# Side-chain replacements in a minibinder against a Bet v I/Major latex protein

A phenylalanine stands out in this binding site as the only residue contributed by a strand, with loops and helices supplying the rest. The target was a Bet v I/Major latex protein domain-containing protein from Mesangiospermae, possibly a single domain of it, and the binder had 63 residues. All structures and binding effects described here were computed, and none was measured.

Target sequence: MSAPVTFTEEFSSSVPAPRLFKALIIDGDNLMPKIMPQAIKSVELIHGDGGPGSIKQMNFADGSPLKFVKHRIDALDKEKMTYSYSMVEGGELGNKIESISYEIKMEATPDGGCKGANVSKYLPKPGIVINEEEIKAGKEKATAVFKAVEAYLLANPETYA

Starting binder sequence: NEMYRAVVAVVFAFFVPDDDFDDEDNEELERAILDEAERRNLTMDEVWDLAFRKAEELRRRKQ

Predicted structure:
């Protein structure tokens, strides 16, 4: 019997929440290939108009052990700074995971920064049990992308201001 | 330099299989890359190339 497994990762930054949300979420498709072109070659809209139900394909650079990942957009709320999406093909899914859904929320902090959480839910394939070691690769990628975007914003104070 | 750290983190996360290296191997290689990048004042393209070469070098030595 398979049931979803939920993980929560909290994060914080000195970058103001609206700036971080604009860079990572709103404009992330353009920003990621720009700042890490040797890891992420492109992000393309392959189905829909970009709203809920749309599918985006992230293509990884040559030499990567992964070729691509497809994400479905589930929800976006710019006012609440929330974003939901699902990994539906490629990426870390492999032979054990049917899909992974993500819910990201960012909030401004009193000191002018950002705090937030990324809630991920792993849906195992039938008969499979998923543990924390099996989510490690995806967690490391998410952390690396976040740190790269954060470093870029700190080095470029006018961008997404 | 935080941007150098970010490059190294991305290379390891996307290109080096986690189960081939332990955390100490990764930290040692990361430190060596950061030290060289800062010492030589490398451009961001050069830091990317350095990080990929060192990651591939480590992969070959472990195999």
């Amino acid at each position: 019997m398979s049931a979803p497994v939920t993980f929560t990762e909290e994060f914080s930054s000195s970058v103001p929440a609206p700036r971080l949300f604009k860079a990572l979420i709103i404009d992330g498709d353009n920003l990621m290939p720009k700042i890490m072109p040797q890891a992420i070659k492109s992000v393309e809209l392959i189905h829909g108009d970009g709203g809920p139900g749309s599918i985006k394909q992230m293509n990884f650079a040559d030499g990567s052990p992964l070729k691509f990942v497809k994400h479905r957009i589930d929800a976006l709320d710019k006012e609440k700074m929330t974003y939901s999406y699902s990994m539906v093909e490629g990426g870390e899914l492999g032979n054990k995971i049917e899909s992974i859904s993500y819910e990201i929320k960012m909030e401004a902090t009193p000191d002018g920064g950002c705090k937030g959480a990324n809630v991920s839910k792993y849906l195992p394939k039938p008969g499979i049990v998923i543990n924390e070691e099996e989510i490690k690769a995806g967690k490391e990628k998410a952390t690396a992308v976040f740190k790269a975007v954060e470093a870029y914003l700190l080095a470029n104070p006018e961008t997404y201001a | 330099n935080e941007m150098y750290r970010a490059v190294v983190a991305v290379v390891f996360a996307f290109f080096v299989p986690d189960d081939d290296f332990d955390d100490e191997d990764n930290e040692e290689l990361e430190r060596a890359i950061l030290d060289e990048a800062e010492r030589r004042n490398l451009t961001m393209d050069e830091v990317w190339d350095l990080a990929f070469r060192k990651a591939e070098e480590l992969r070959r030595r472990k195999q």

Initially, binder helix 1 lay along the target helix spanning K136 to A151, with its F14 reaching target F60. Binder helix 3 met the target loop around Q38. In each round, a script altered the best design so far, called the template, and the variant was compared with it.

## The middle of helix 1

In round 1, A13N gave a poorer predicted binder. A13 had rested against target E140 and K141, with a backbone hydrogen bond to K141. The variant could not be placed reliably, so crowding by the larger asparagine was only a possible explanation.

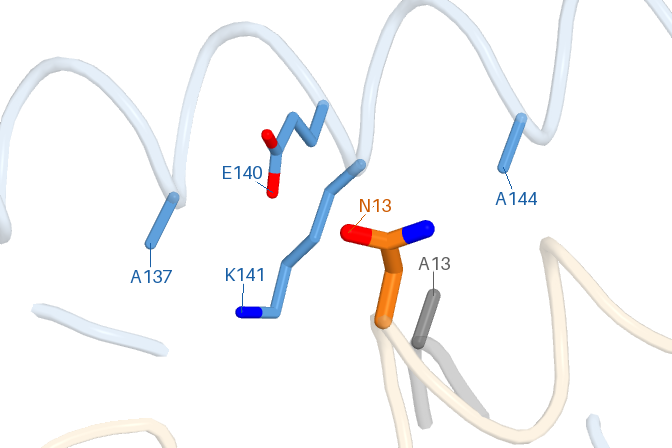
A13N near target E140, K141 and A144, with the old side chain in gray, the new one in orange and target residues in blue. The close-ups each come from a single predicted structure, whose polar contacts are dashed; the text goes by what most predictions agree on, which may be fewer bonds.

Round 2 combined A9G and F14M for a predicted loss. A9 had touched target A144, while F14 had sat among target A39, I40, F60, K141 and V145. Glycine tends to weaken helices and methionine lacks a flat ring, but the binding mode became uncertain and the two effects could not be separated.

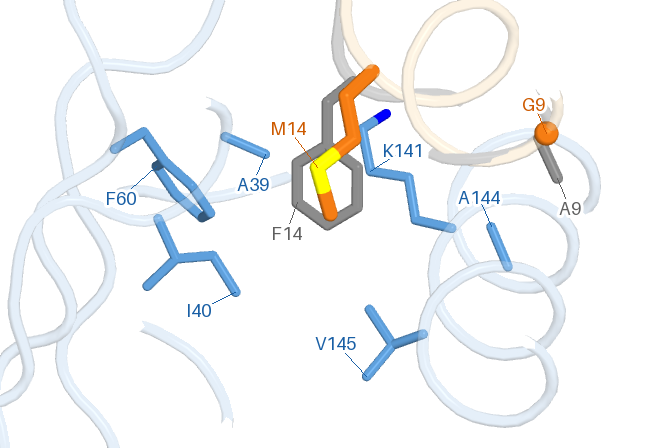
A9G and F14M with target A39, I40, F60, A144 and V145.

A13E, in round 3, was predicted to diminish binding. No dependable pose emerged, although a longer, acidic side chain would plausibly be unwelcome beside target E140.

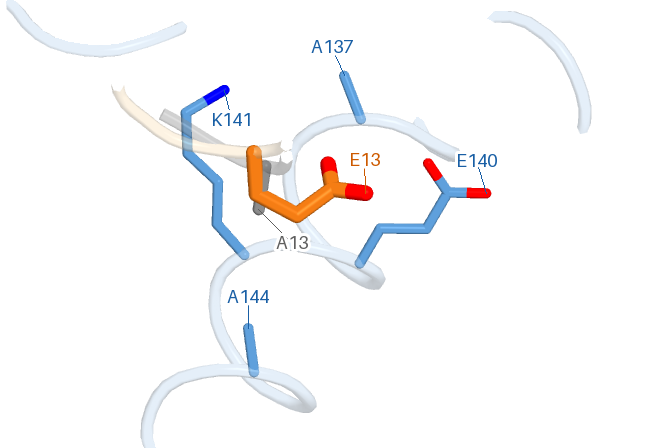
A13E with target E140, K141 and A144.

## The edge of helix 3 and the binder loop

The modelled interface deteriorated with D45L in round 4. Aspartate and leucine both merely grazed target Q38, so the contacts did not explain the result. The starting design remained the template.

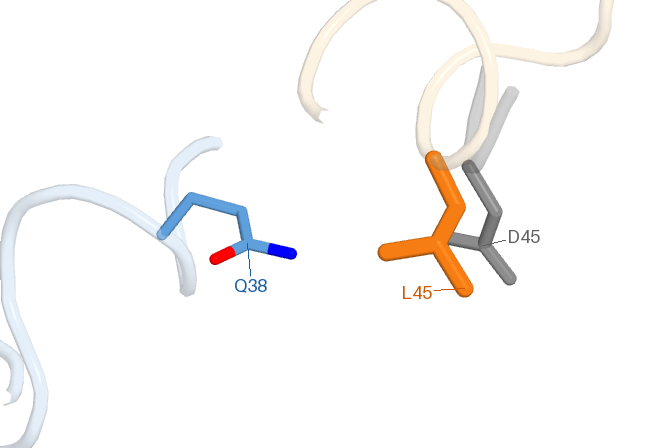
D45L beside target Q38.

Round 5 introduced D18P, a predicted gain that became the template. D18, in the loop after helix 1, had leaned on target K136 but placed its negative charge close to target E140. Proline made no lasting contact, so relief of that repulsion, or a stiffer loop, may have been responsible. The gain came even though binder D19 now approached the similarly charged target E133.

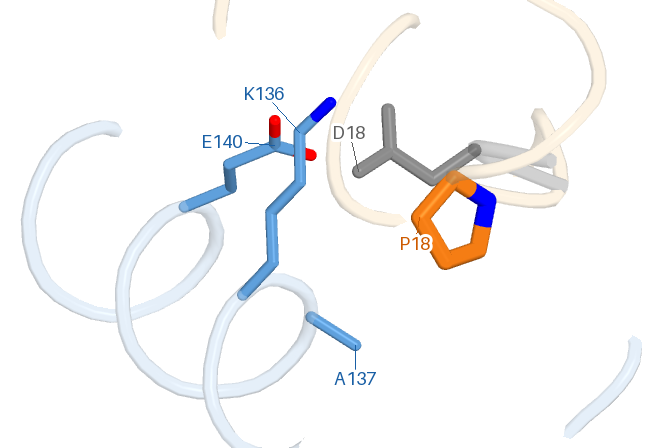
D18P near target K136, A137 and E140.

## The faces of helices 1 and 3

Together, A6L and F14Y made a far poorer predicted binder in round 6. A6 had fitted against target K147 and A148, and F14 into the largely nonpolar pocket around target F60. Added bulk at either site might have interfered, but the model offered no trustworthy placement to examine.

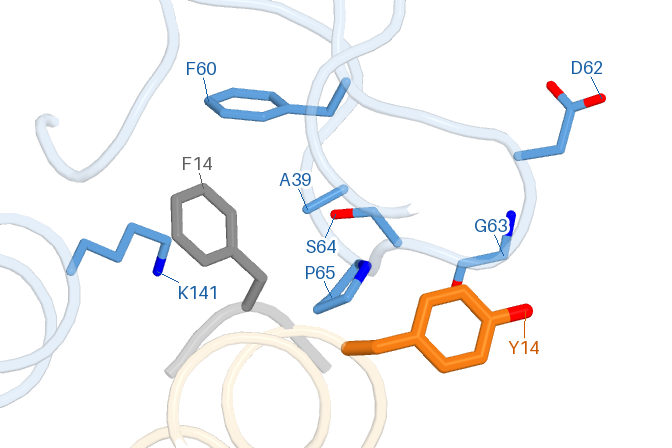
F14Y, with the variant overlaid on the earlier design's pose, near target A39, F60, S64 and K141.

W48L produced a large predicted loss in round 7. The tryptophan on helix 3 had covered target M36 and Q38 and hydrogen-bonded to Q38. Leucine has less surface and no side-chain donor, which may explain why the binder no longer adopted a well-defined position.

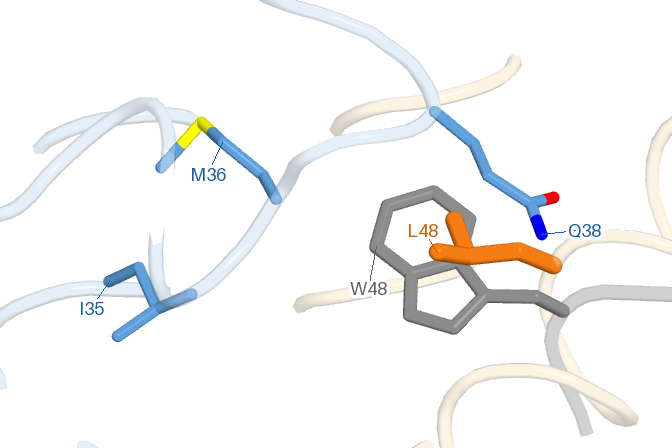
W48L with target I35, M36 and Q38.

In round 8, A55L was predicted to boost binding and was carried forward. Neither residue at this helix 3 position consistently touched the target. Elsewhere, binder V10 picked up target M36, P18 reached target A137, and F14 formed a backbone hydrogen bond to target S64, while A6 left target K147. The benefit was presumably indirect, perhaps through packing within the binder.

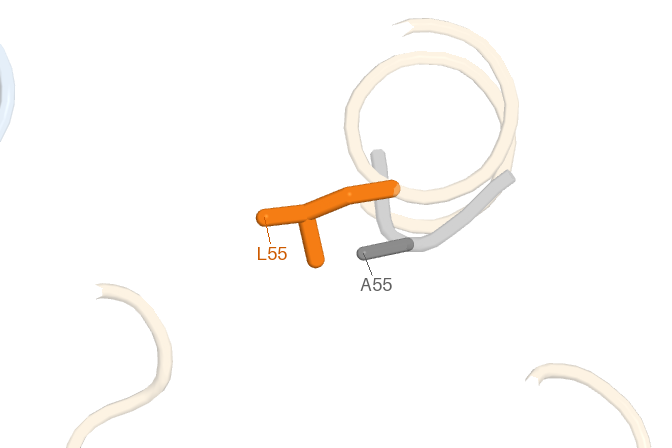
A55L, with no target residue near enough to be shown.

## Helix 1 and the pocket around target F60

With A13V, round 9 yielded a much poorer predicted binder. Valine still touched target E140 and K141 and added A144, but the backbone hydrogen bond to K141 disappeared. Binder A9 also lost target A144, and P18 lost target A137. As with asparagine and glutamate, the result suggested little room beyond a methyl group.

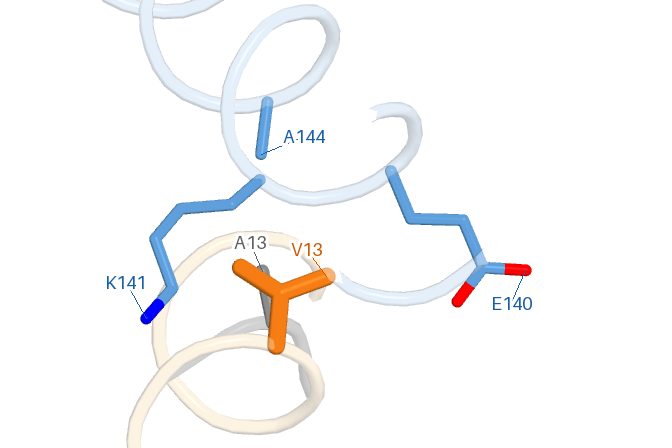
A13V against target E140, K141 and A144.

Round 10 brought F15L and a predicted loss. The ring had lain across target Q38, A39, G63 and S64, which leucine only brushed, and binder W48 lost its hydrogen bond to Q38. A broad aromatic face seemed better able to span these loops.

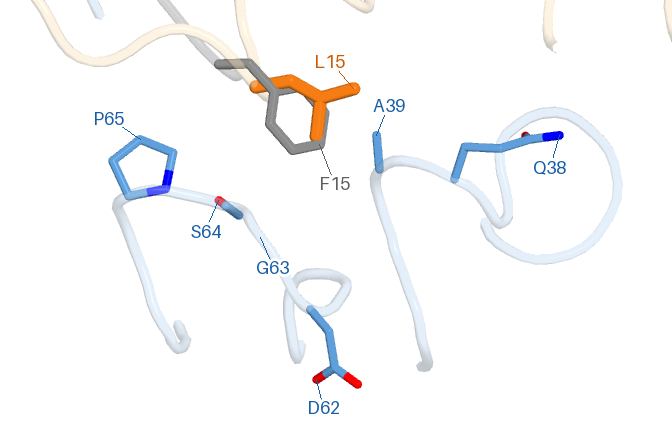
F15L near target Q38, A39, G63 and S64.

Tested alone in round 11, F14Y diminished predicted binding. Tyrosine retained target F60, K141 and V145 but gave up A39 and I40. Its hydroxyl probably fitted poorly in these nonpolar surroundings.

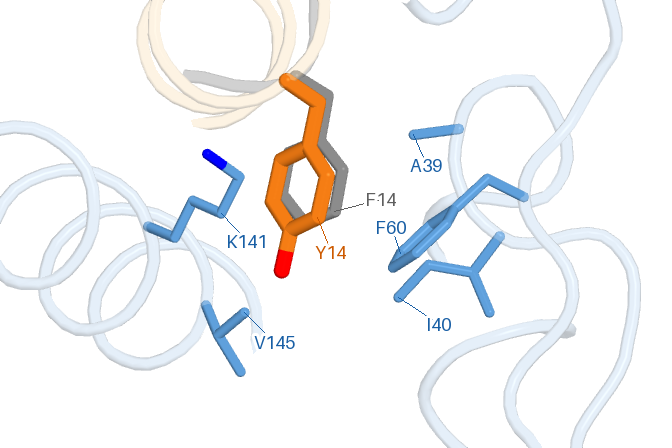
F14Y among target A39, I40, F60, K141 and V145.

A9D was a poorer predicted binder in round 12. Alanine's close contact with target A144 became marginal, and binder P18 drew away from target A137. A charged group that forms helices less readily was probably ill suited to this small nonpolar patch.

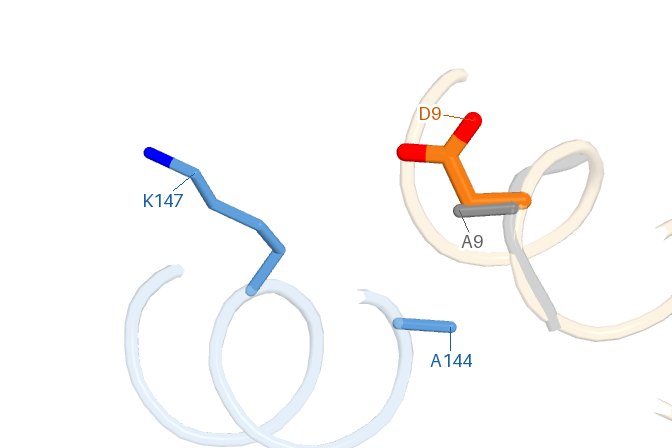
A9D near target A144 and K147.

Round 13 paired A6N with F52Y, and the modelled interface deteriorated sharply. Position 6 shifted from target A148 to K147, and binder A9 lost target A144. On helix 3, position 52 exchanged packing against target Q38 for a hydrogen bond to its backbone. Both replacements added polarity where packing had served, but neither was isolated.

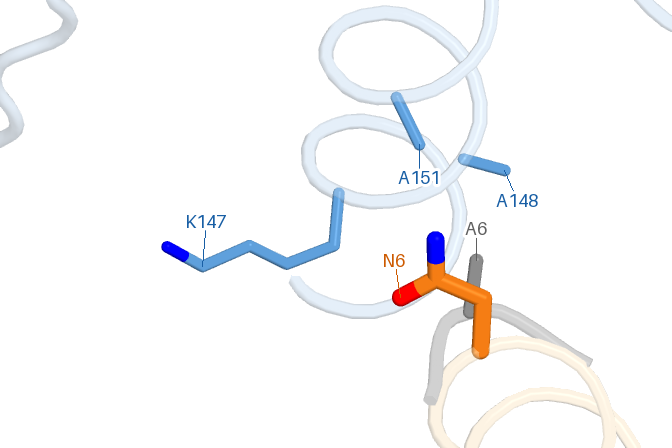
A6N with target K147, A148 and A151.

A large predicted loss followed F14V in round 14. Valine kept target A39 and the backbone hydrogen bond to S64, but no longer reached I40, F60, K141 or V145. Taken with tyrosine, this implied a pocket that needed a side chain both large and nonpolar.

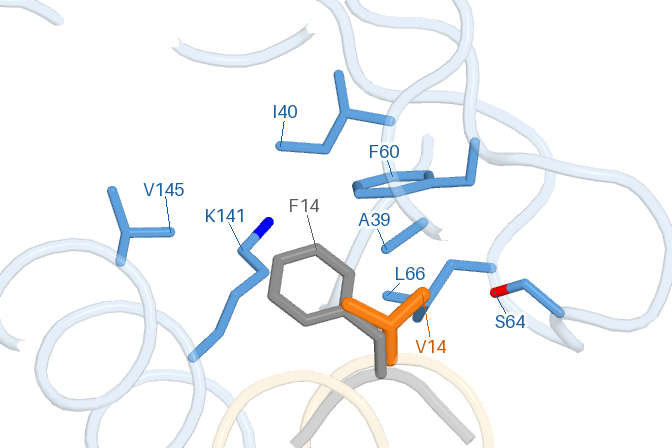
F14V with target A39, I40, F60, K141 and V145.

Round 15 retested A13E on the current template, where it was predicted to diminish binding greatly. Glutamate preserved alanine's contacts but set its charge beside target E140. Binder V10 lost target M36, and F14 slipped from target A39 and I40 toward L66. Repulsion probably compounded the problem of size, outweighing a new hydrogen bond from binder W48 to the backbone of target I35.

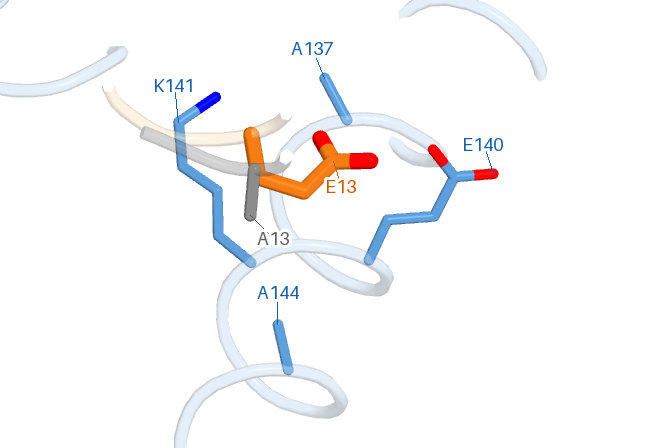
A13E beside target E140, K141 and A144.

## Contacts with the target loops

P18F and F52H, combined in round 16, gave a far poorer predicted binder. Position 18 moved from target K136 and A137 to P65. H52 kept its contact with target Q38 and added a hydrogen bond, but binder W48 lost its own bond to Q38, and F14 its bond to target S64. The binder appeared to have shifted, though either replacement could have caused this.

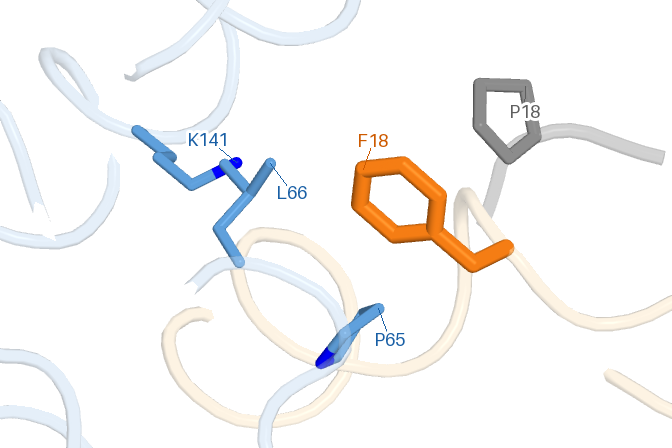
P18F, with the previous binder overlaid on the new pose, near target P65, L66 and K141.

In round 17, A9F with V10W caused a large predicted loss. F9 added target T143 to its contact with A144, and W10 spread beyond target M36 and A144 to M32, A39, I40 and V145. Binder F14 meanwhile lost A39, I40 and its bond to S64. Tryptophan may have competed for that pocket, although its effect was not separated from that of F9.

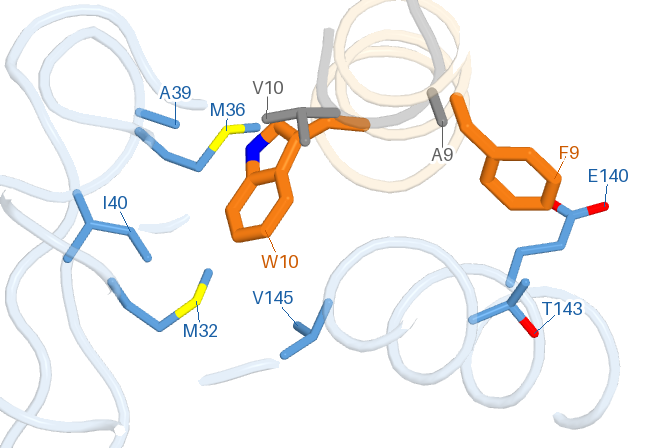
A9F and V10W with target M32, M36, A39, I40, T143 and V145.

## The outer ends of helices 1 and 3

The modelled interface improved in round 18 with M3Q and E56D, and both were retained. M3 had touched target A151, whereas glutamine also reached A155, perhaps suiting this peripheral site as a long but polar residue. Position 56 had no persistent target contact before or after. The wider reach was a plausible cause, but neither replacement was tested alone.

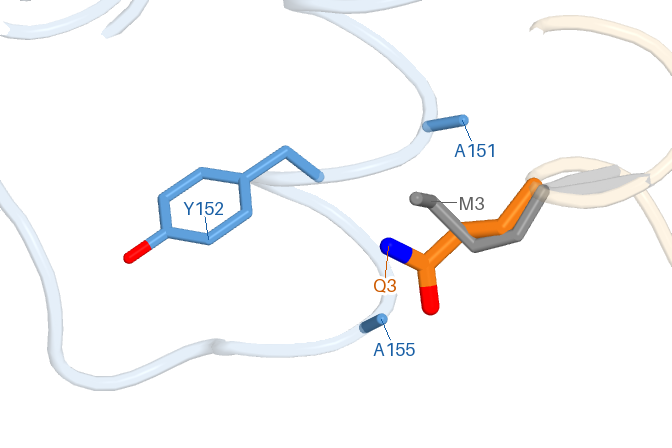
M3Q with target A151, Y152 and A155.

## The whole interface

The best design carried M3Q, D18P, A55L and E56D. It was a far better predicted binder than the starting design, and its interface was modelled with confidence. Binder D19 formed a salt bridge with target K136, although it remained close to target E133.

Final binder sequence: NEQYRAVVAVVFAFFVPPDDFDDEDNEELERAILDEAERRNLTMDEVWDLAFRKLDELRRRKQ

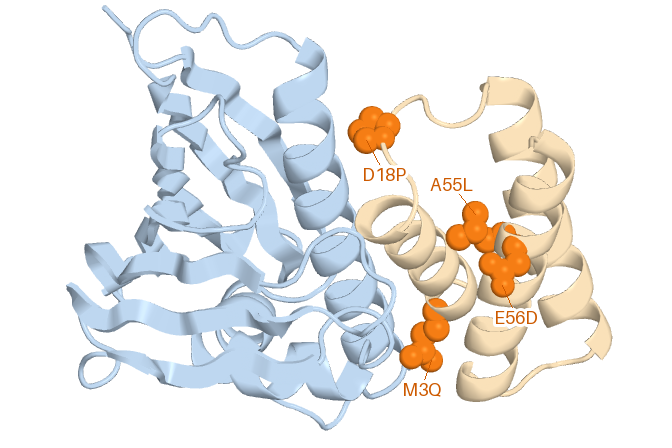
The final complex, with the target in pale blue, the binder in pale orange and side chains that differ from the start as orange spheres.

The predictions favored aromatic residues at the core of the binder's interface: F14 in the pocket around target F60, F15 across the adjoining loops, and W48 on target M36 and Q38. Along the target helix they favored small nonpolar side chains, most clearly alanine at binder positions 13 and 9. The support for A6, V10 and F52, and for Q3 at the periphery, came only from paired replacements. Proline at position 18 and leucine at 55 were favored, probably through indirect effects. The features to avoid, according to the models, were acidic groups near target E140, extra bulk at position 13, a hydroxyl at position 14, and smaller side chains in place of F14, F15 or W48.